# Shaping an antibody against cysteine-rich CPCC

The starting design is an antibody Fv that sits with loops from both chains against the bacterial cysteine-rich CPCC protein. All structures here are modelled, and changes in binding are judged by calculation, with nothing measured at the bench.

Target: MIKDRIACPCCGFLTLESYGHFDLCEVCFWEDDLLQRVQPDYGGGANVPCLNEARENFRAFGACEREALECVRPPIPEEKGFA

Starting design: VH: QVQLTESGPGLVAPSQSLSITCTVSGFPLIFLIEHWVRQPPGKGLEWLVVIYHDDTAGYNSALKSRLSISKDNSKSQVFLKMNSLQTDDTAMYYCARLGKTTYWGQGTTLTVSS VL: DIELTQSPATLSVTPGDSVSLSCRASQSVSKKLHWYQQKSHESPRLLIKYRKIRESGIPSRFSGSGSGTDFTLSINSVETEDFGMYFCQQHRKMYATFGGGTKLEIK

The two are predicted to dock like this:
Amino acid sequence: MIKDRIACPCCGFLTLESYGHFDLCEVCFWEDDLLQRVQPDYGGGANVPCLNEARENFRAFGACEREALECVRPPIPEEKGFA
Amino acid sequence: QVQLTESGPGLVAPSQSLSITCTVSGFPLIFLIEHWVRQPPGKGLEWLVVIYHDDTAGYNSALKSRLSISKDNSKSQVFLKMNSLQTDDTAMYYCARLGKTTYWGQGTTLTVSS
Amino acid sequence: DIELTQSPATLSVTPGDSVSLSCRASQSVSKKLHWYQQKSHESPRLLIKYRKIRESGIPSRFSGSGSGTDFTLSINSVETEDFGMYFCQQHRKMYATFGGGTKLEIK
């Protein structure tokens, strides 16, 4: 069975297998924390920034937070929604 | 501040069952994942089980036939049960959250002895 | 199942020495390898997550490197508070594994 990827709540690329199981997005380094996803201004979950901050951080410098900059990578074509 | 607190029976005879409770404070359990890890005296850490917010669970394959995990979100409690205890199940038992952010309880000691 | 093999089992050093602790995985864990410190009678403490990210409050003398199957924790200029056990750990969605540990002890 071919697995379809779903969009990371932070960067929007198709990097996650499922929601709510703390999958790590390799493009932006966001860990899918259920509380932070349903309450996007909640800090102190799996990720230090809240989801809204992480989104702004990704747009500004390409990661959910600065400490993750050395661990991220660009999306691959499949993660962008095309091959 | 998330705090995890283990409570259990302390001493149990061989062949009996263990029931250990992890009480979670400072964060709603319904949004949390929780792991159990044990450490025999003087030995390393052995992962046992994880439970997710939706009650899906993953088990250490060598112990799966003896383990079960459940939770009660309204009481903020996670329950570990292990059947058919033997003396080599003697260990410190920790509840933990593992990931980018980690929390460990202080552990509870189980001694399996006649 | 993924096995993590740590070496050496024991390192005896003098404060001020620099050391490297090894963790080898039986299969690639990509970047998902973490390091814990455990002192006597304490819960484990996360030091390094995702092979190289220092946890908040961890001194800069601790660093991690590696990828795939071979990972290293380095301690530059060991201090007396650094003696204890060190474990590597990997996790997958439904499964986690710890290495057997390395004891760092005073020579």
């Amino acid at each position: 069975m071919i697995k379809d990827r779903i969009a990371c709540p932070c960067c929007g690329f198709l990097t996650l297998e499922s929601y709510g199981h703390f999958d790590l997005c390799e493009v932006c380094f966001w860990e899918d924390d259920l509380l932070q996803r349903v309450q996007p201004d909640y800090g102190g979950g799996a990720n230090v920034p809240c989801l809204n901050e992480a989104r702004e951080n990704f747009r500004a410098f390409g990661a959910c937070e600065r400490e993750a900059l050395e661990c991220v990578r660009p999306p691959i074509p499949e993660e962008k929604g095309f091959a | 501040q998330v705090q995890l607190t283990e409570s259990g029976p302390g001493l149990v005879a061989p062949s009996q069952s263990l029931s250990i409770t992890c009480t979670v404070s400072g964060f709603p359990l319904i949004f949390l994942i929780e792991h159990w890890v044990r450490q025999p005296p003087g030995k390393g850490l052995e992962w046992l089980v994880v439970i997710y917010h939706d009650d899906t669970a993953g088990y250490n394959s060598a112990l799966k036939s003896r383990l079960s995990i459940s939770k009660d979100n309204s009481k903020s409690q996670v329950f570990l049960k292990m059947n058919s205890l033997q003396t080599d199940d003697t260990a410190m038992y920790y509840c933990a959250r593992l990931g980018k952010t980690t929390y460990w309880g202080q552990g509870t000691t189980l001694t399996v002895s006649s | 199942d993924i096995e993590l093999t740590q070496s050496p089992a024991t390192l005896s050093v003098t404060p001020g020495d620099s050391v490297s602790l090894s963790c080898r995985a039986s299969q690639s864990v990509s970047k998902k390898l973490h390091w814990y410190q455990q002192k006597s009678h304490e819960s484990p403490r996360l030091l390094i997550k995702y092979r190289k990210i220092r946890e908040s409050g961890i001194p800069s003398r601790f660093s991690g490197s590696g990828s795939g199957t071979d990972f290293t924790l380095s301690i530059n200029s060991v201090e007396t508070e650094d003696f204890g056990m060190y474990f590597c750990q990997q996790h997958r969605k439904m499964y986690a594994t710890f290495g057997g540990g390395t004891k760092l002890e005073i020579k």

Binder residues carry H: (heavy) or L: (light), numbered sequentially along each chain, and unprefixed residues belong to the target. CDR-H1 meets helical Leu34 and Leu35, CDR-H2 lies by His21, and CDR-H3 reaches Glu31 and the loop around Ala46. The light chain's CDR-L2 covers Phe29 and Cys71.

Each mutant is built on and compared with the best design so far, the template, which changes only where stated.

## CDR-H3 and CDR-H1

What does H:Lys100Trp do in CDR-H3?

Result: The mutant is a poorer predicted binder. Lysine forms a salt bridge with Glu65 and hydrogen bonds to Asn47 and the Phe29 backbone, while its own backbone bonds to Glu31. Tryptophan only leans against Phe29 and Glu65, suggesting that bulk cannot replace this polar network.

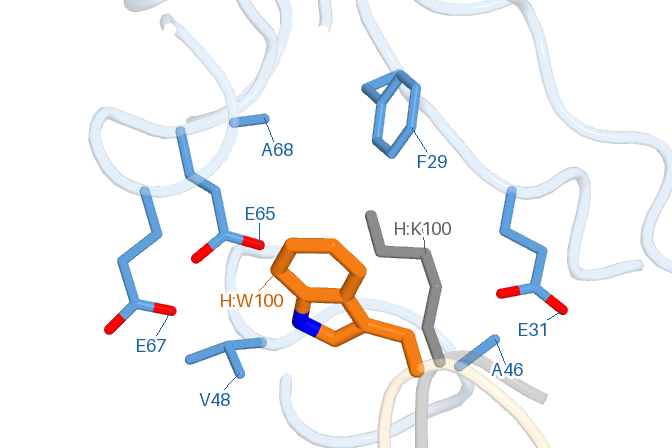
H:Lys100Trp near Phe29, Glu31 and Glu65, with the old side chain gray, the new one orange and target residues blue. Only one of the repeated predictions is pictured each time, with dashes for its possible hydrogen bonds; the text goes by what most predictions agree on, which may be fewer bonds.

How does H:Leu32Asn fare in CDR-H1?

Result: The calculation favors it, and it becomes the template. Neither residue keeps in contact with the target, so contacts do not explain the gain.

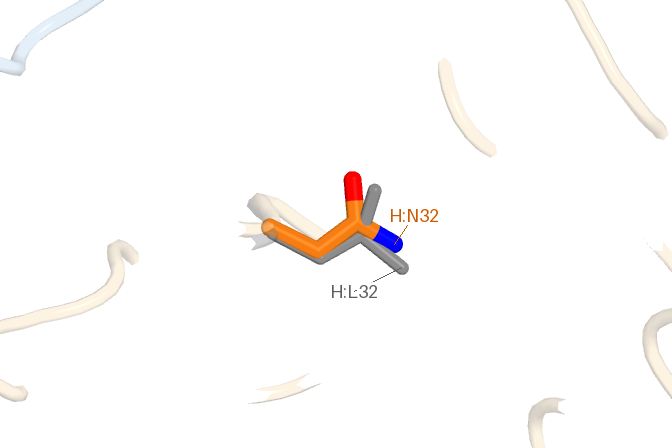
H:Leu32Asn, with no target residue near enough to draw.

What about H:Pro28Ser in the same loop?

Result: It is predicted to diminish binding. Proline rests against Leu35, whereas serine loses touch. H:Asn32 gains Phe22, but H:Phe27 leaves Leu35 and Tyr42, and H:Phe31 leaves Val38. Proline's rigidity may hold these aromatic neighbors in place.

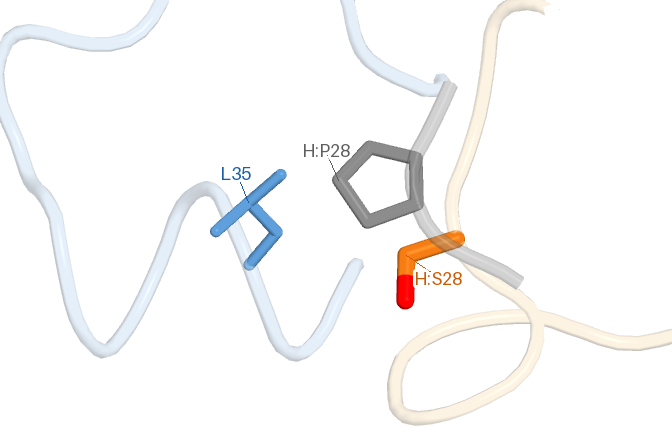
H:Pro28Ser beside Leu35.

What happens with H:Lys100Leu?

Result: This is a far poorer predicted binder. Leucine retains contact and the backbone hydrogen bond with Glu31, but cannot bond to Phe29, Asn47 or Glu65 as lysine does. As with tryptophan, the missing charged tip is the likely cost.

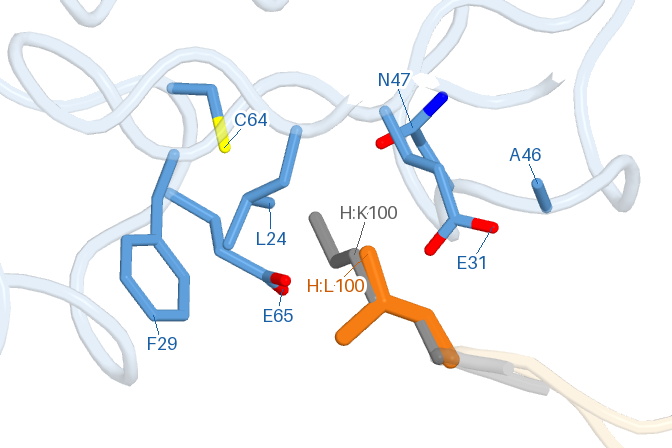
H:Lys100Leu among Phe29, Glu31, Asn47 and Glu65.

## CDR-H2 and CDR-L2

How does H:Tyr52Arg affect CDR-H2?

Result: The calculation disfavors it. Tyrosine lies against both His21 and Phe22, while arginine keeps only His21. A new salt bridge from L:Lys32 to Asp23 evidently does not compensate, so a flat ring may suit this aromatic pair better.

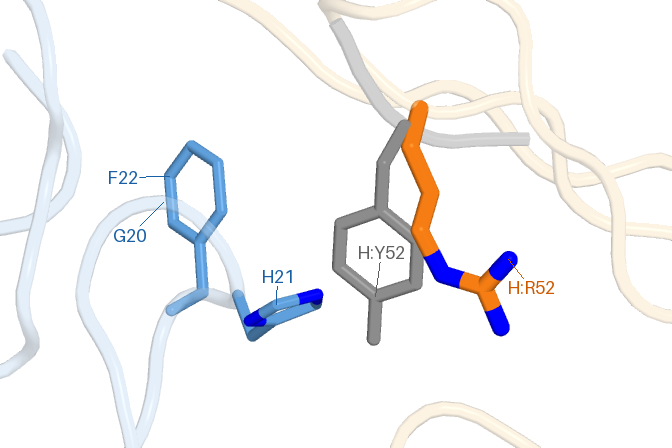
H:Tyr52Arg beside His21 and Phe22.

What follows from L:Ile53Thr in CDR-L2?

Result: Predicted binding falls. Isoleucine nestles against Phe29 and Cys71, but the smaller, polar threonine merely grazes Cys71. This patch seems to reward nonpolar reach.

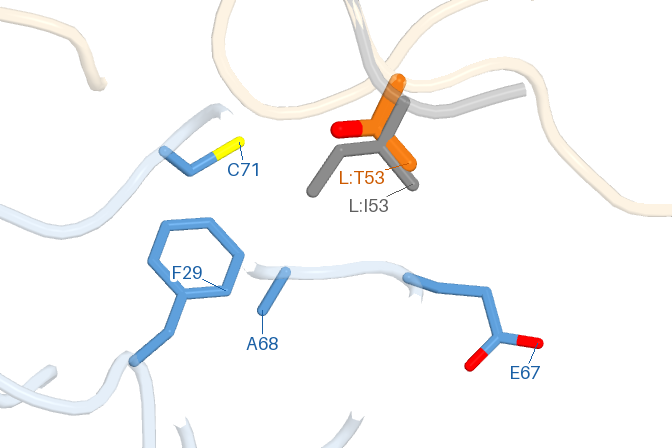
L:Ile53Thr near Phe29 and Cys71.

What if H:Ile33Thr, H:Asp54Thr and L:Tyr50Trp come together?

Result: The mutant is strongly disfavored by the calculation. H:Thr33 still meets Phe22, but H:Thr54 loses aspartate's hydrogen bond to His21. L:Trp50 still covers Leu24 and Phe29, without tyrosine's hydrogen bond to Glu31. Either lost bond could matter, though no edit is isolated.

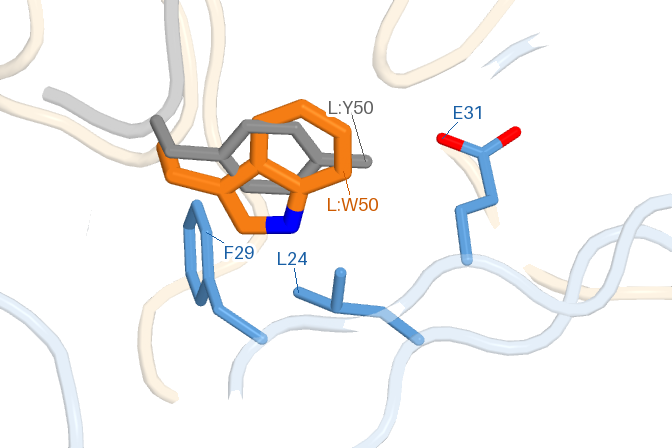
L:Tyr50Trp with Leu24, Phe29 and Glu31.

And L:Tyr50Glu on its own?

Result: It is predicted to diminish binding sharply. Glutamate also touches Leu24 and Phe29 without bonding to Glu31, and it brings negative charge near that acid. Both replacements suggest that tyrosine's combination of ring and hydroxyl fits here.

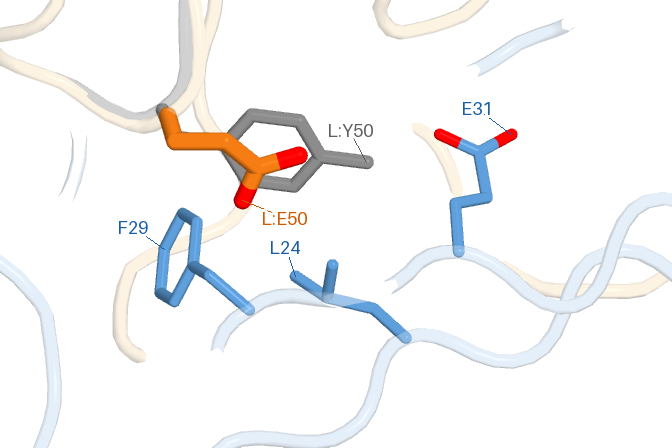
L:Tyr50Glu with Leu24, Phe29 and Glu31.

Where does H:His53Phe in CDR-H2 leave the design?

Result: Predicted binding is about level, and the template stays. Phenylalanine gives up the hydrogen bond to the Gly20 backbone, keeps contact with Gly20 and Leu34, and adds His21. The extra packing may offset the lost bond.

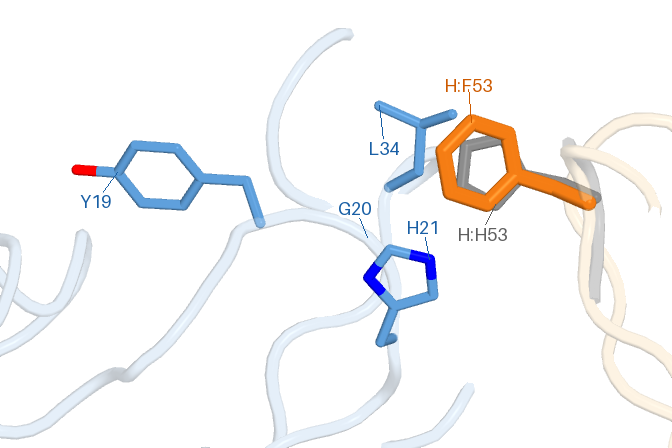
H:His53Phe among Gly20, His21 and Leu34.

## Across both chains

What comes of H:Thr101Asn in CDR-H3, L:Lys31Asn in CDR-L1 and L:Lys93Ser in CDR-L3?

Result: The combination is a poorer predicted binder. H:Thr101 loses its hydrogen bond to the Gly45 backbone, L:Lys31 its bond to the Cys71 backbone, and L:Lys93 its bonds to Ser18 and His21. The replacements only brush the target, perhaps because their reach or geometry is unsuitable.

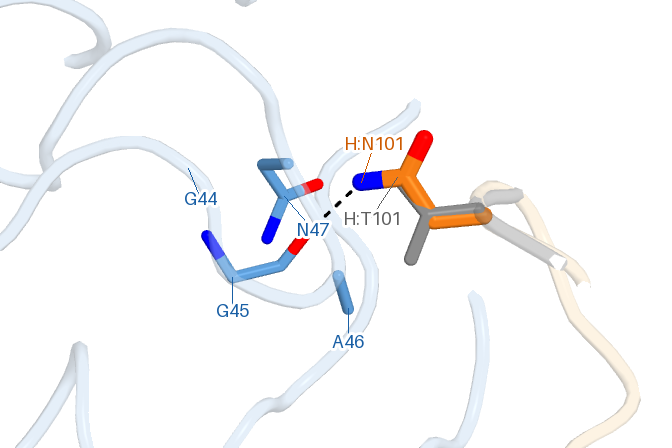
H:Thr101Asn beside Gly45, Ala46 and Asn47.

How do H:Phe31Tyr in CDR-H1 and L:Ser30Arg in CDR-L1 fare together?

Result: The calculation disfavors the pair. Tyrosine preserves the contacts with Leu34, Leu35 and Val38. Arginine turns a faint contact with Glu26 into a salt bridge, but also approaches the positive Arg5, and H:Asp54 loses His21. Repulsion or that loss may outweigh the bridge.

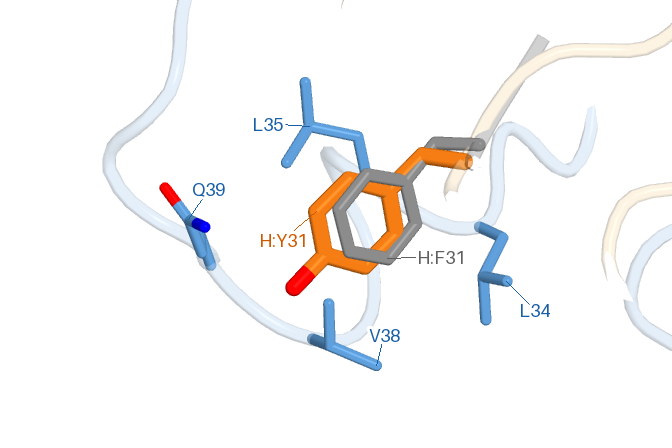
H:Phe31Tyr against Leu34, Leu35 and Val38.

What about H:Lys100Ser with L:Lys31Tyr and L:Lys52Tyr?

Result: These edits are predicted to weaken binding. H:Ser100 bonds only to Glu31. L:Tyr31 trades the Cys71 hydrogen bond for contact with Leu24, Glu26 and Phe29, while L:Tyr52 keeps Cys71 but loses lysine's salt bridge and hydrogen bond to Glu70. Removing positive charge probably hurts on this acidic surface, though the edits' shares are unknown.

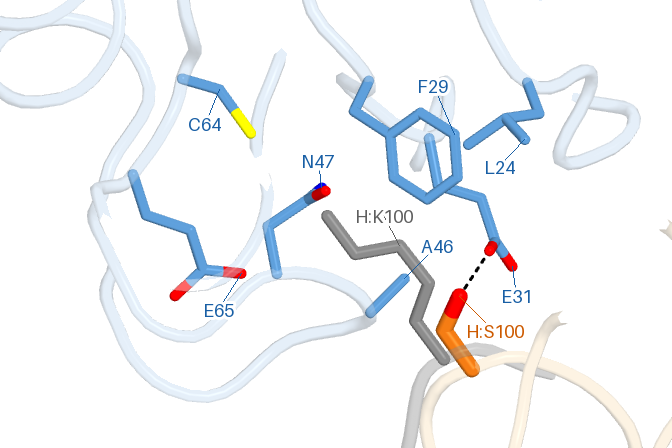
H:Lys100Ser near Glu31, Asn47 and Glu65.

What does H:Tyr52Lys do?

Result: It makes a poorer predicted binder. Lysine loses Phe22 and scarcely reaches His21, and H:Asp54 loses its hydrogen bond there. Like arginine, this flexible cation appears a weak substitute for the ring.

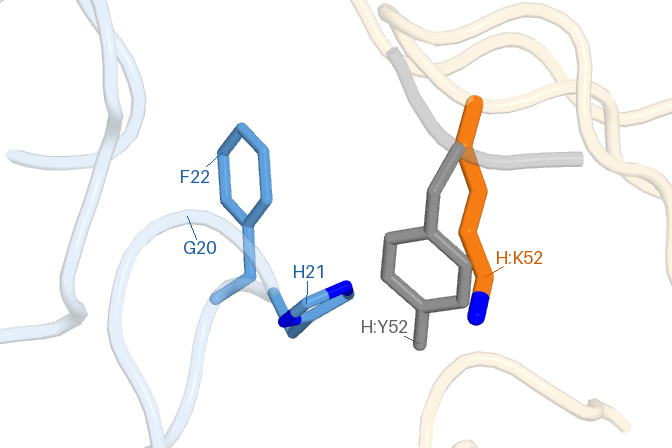
H:Tyr52Lys beside His21 and Phe22.

What happens when H:His53Leu, H:Thr101Leu and L:Lys93Ile are combined?

Result: The mutant is disfavored by the calculation. H:Leu53 touches Phe22 and Leu34, H:Leu101 touches Ala46, and L:Ile93 touches His21. However, the old hydrogen bonds to Gly20, Gly45, Ser18 and His21 vanish, and nonpolar contact apparently cannot repay their combined loss.

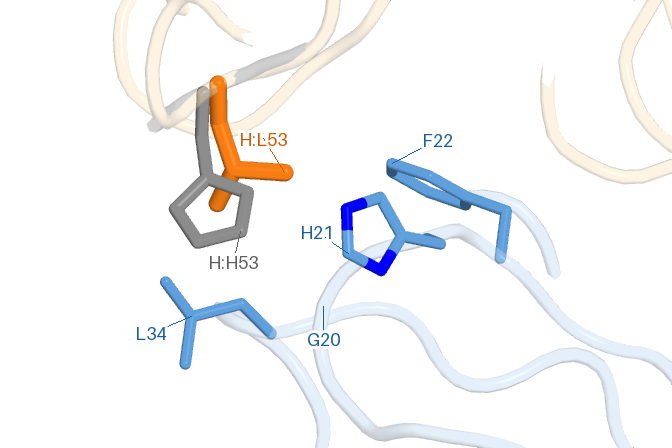
H:His53Leu among Gly20, Phe22 and Leu34.

## The heavy loops and CDR-L2

How does CDR-H3 respond to H:Gly99Thr with H:Thr101Gln?

Result: The pair is predicted to boost binding and joins the template. Glycine hardly reaches Glu31, whereas H:Thr99 settles against Phe22. H:Gln101 keeps the Gly45 hydrogen bond, adds a backbone-to-backbone bond with Ala46, and extends to Val48. Glutamine may offer a blend of length and polarity that asparagine and leucine lack, but either edit could drive the gain.

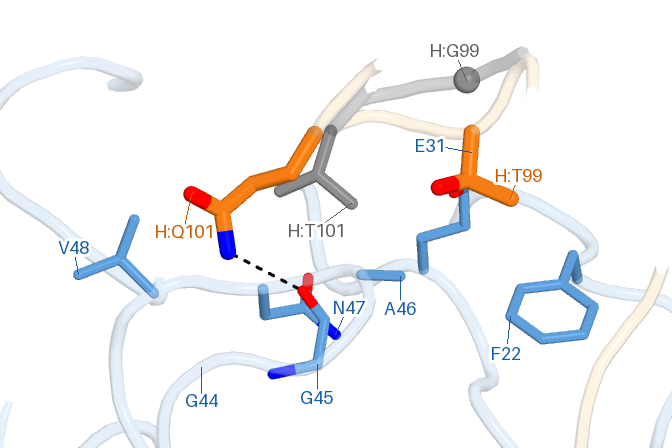
H:Gly99Thr and H:Thr101Gln with Phe22, Gly45, Ala46 and Val48.

What does H:Glu34Val change in CDR-H1?

Result: The calculation is essentially indifferent, so the edit is left behind. Neither residue holds a target contact. Elsewhere, H:Arg97 gains a hydrogen bond to the Gly45 backbone while H:Phe27 loses Leu35 and Tyr42, changes that may cancel.

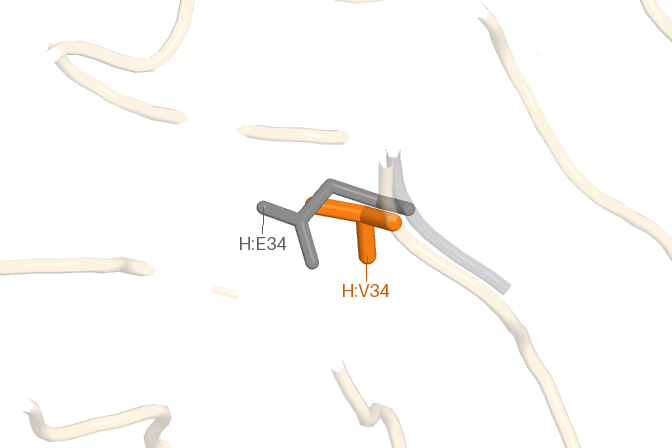
H:Glu34Val, with no target residue close enough to show.

What if H:His53Phe is combined with L:Ile53Met and L:Glu55Asp?

Result: The mutant is a better predicted binder and becomes the template. H:Phe53 again exchanges its Gly20 hydrogen bond for contact with His21. L:Met53 keeps Phe29, Glu67 and Cys71 and adds Glu65 and Ala68, while light position 55 stays clear of the target. Salt bridges appear from H:Arg97 to Asp33 and from L:Lys31 to Glu26, the latter replacing the Cys71 hydrogen bond. Since H:His53Phe alone was neutral on an earlier template, methionine's reach is a plausible contributor, though it is never tested alone.

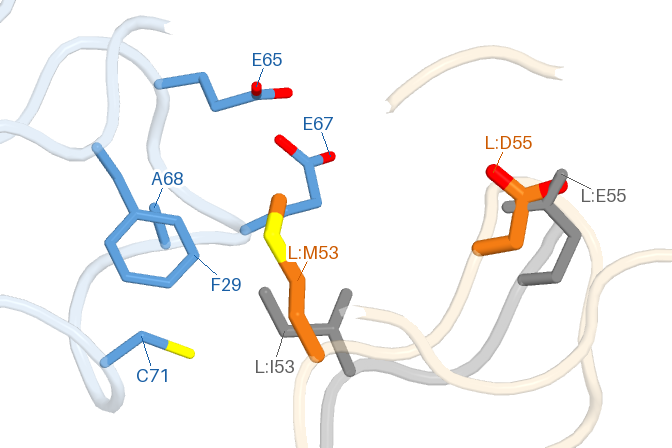
L:Ile53Met and L:Glu55Asp, with Phe29, Glu65, Glu67, Ala68 and Cys71.

## What the target wants

The best design carries H:Leu32Asn, H:His53Phe, H:Gly99Thr, H:Thr101Gln, L:Ile53Met and L:Glu55Asp. It is a far better predicted binder than the start, with a confidently modelled interface.

Final design: VH: QVQLTESGPGLVAPSQSLSITCTVSGFPLIFNIEHWVRQPPGKGLEWLVVIYFDDTAGYNSALKSRLSISKDNSKSQVFLKMNSLQTDDTAMYYCARLTKQTYWGQGTTLTVSS VL: DIELTQSPATLSVTPGDSVSLSCRASQSVSKKLHWYQQKSHESPRLLIKYRKMRDSGIPSRFSGSGSGTDFTLSINSVETEDFGMYFCQQHRKMYATFGGGTKLEIK

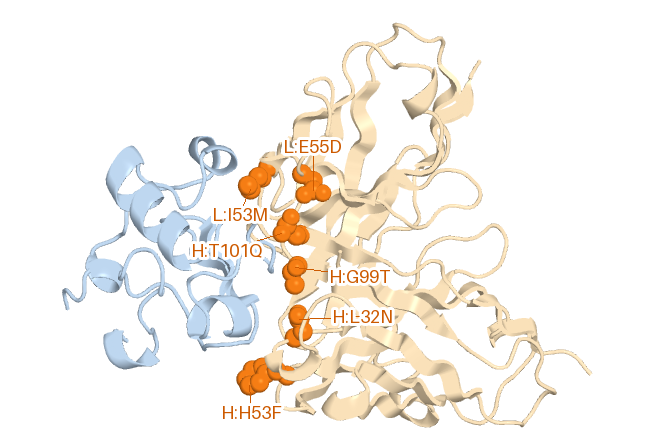
The final complex, with the target pale blue, the binder pale orange and changed side chains as orange spheres.

The predictions favor a long, positive side chain at H:Lys100, facing Glu65 and Asn47, and tyrosines at H:Tyr52, against His21 and Phe22, and L:Tyr50, over Leu24 and Phe29 with a bond to Glu31. They also favor H:Pro28 and H:Asn32 in CDR-H1, where H:Phe31 covers the Leu34 helix.

With less certainty, because the edits come in groups, they favor a long nonpolar side chain at L:Met53, a small one reaching Phe22 at H:Thr99, and a long polar one at H:Gln101. The same caution applies to keeping H:Asp54 and the light chain's contacting lysines.

The predictions argue against nonpolar replacements for H:Lys100, charged replacements for either tyrosine, and a small polar residue at light position 53. Added packing or a new salt bridge is seldom favored when existing hydrogen bonds are lost along the way.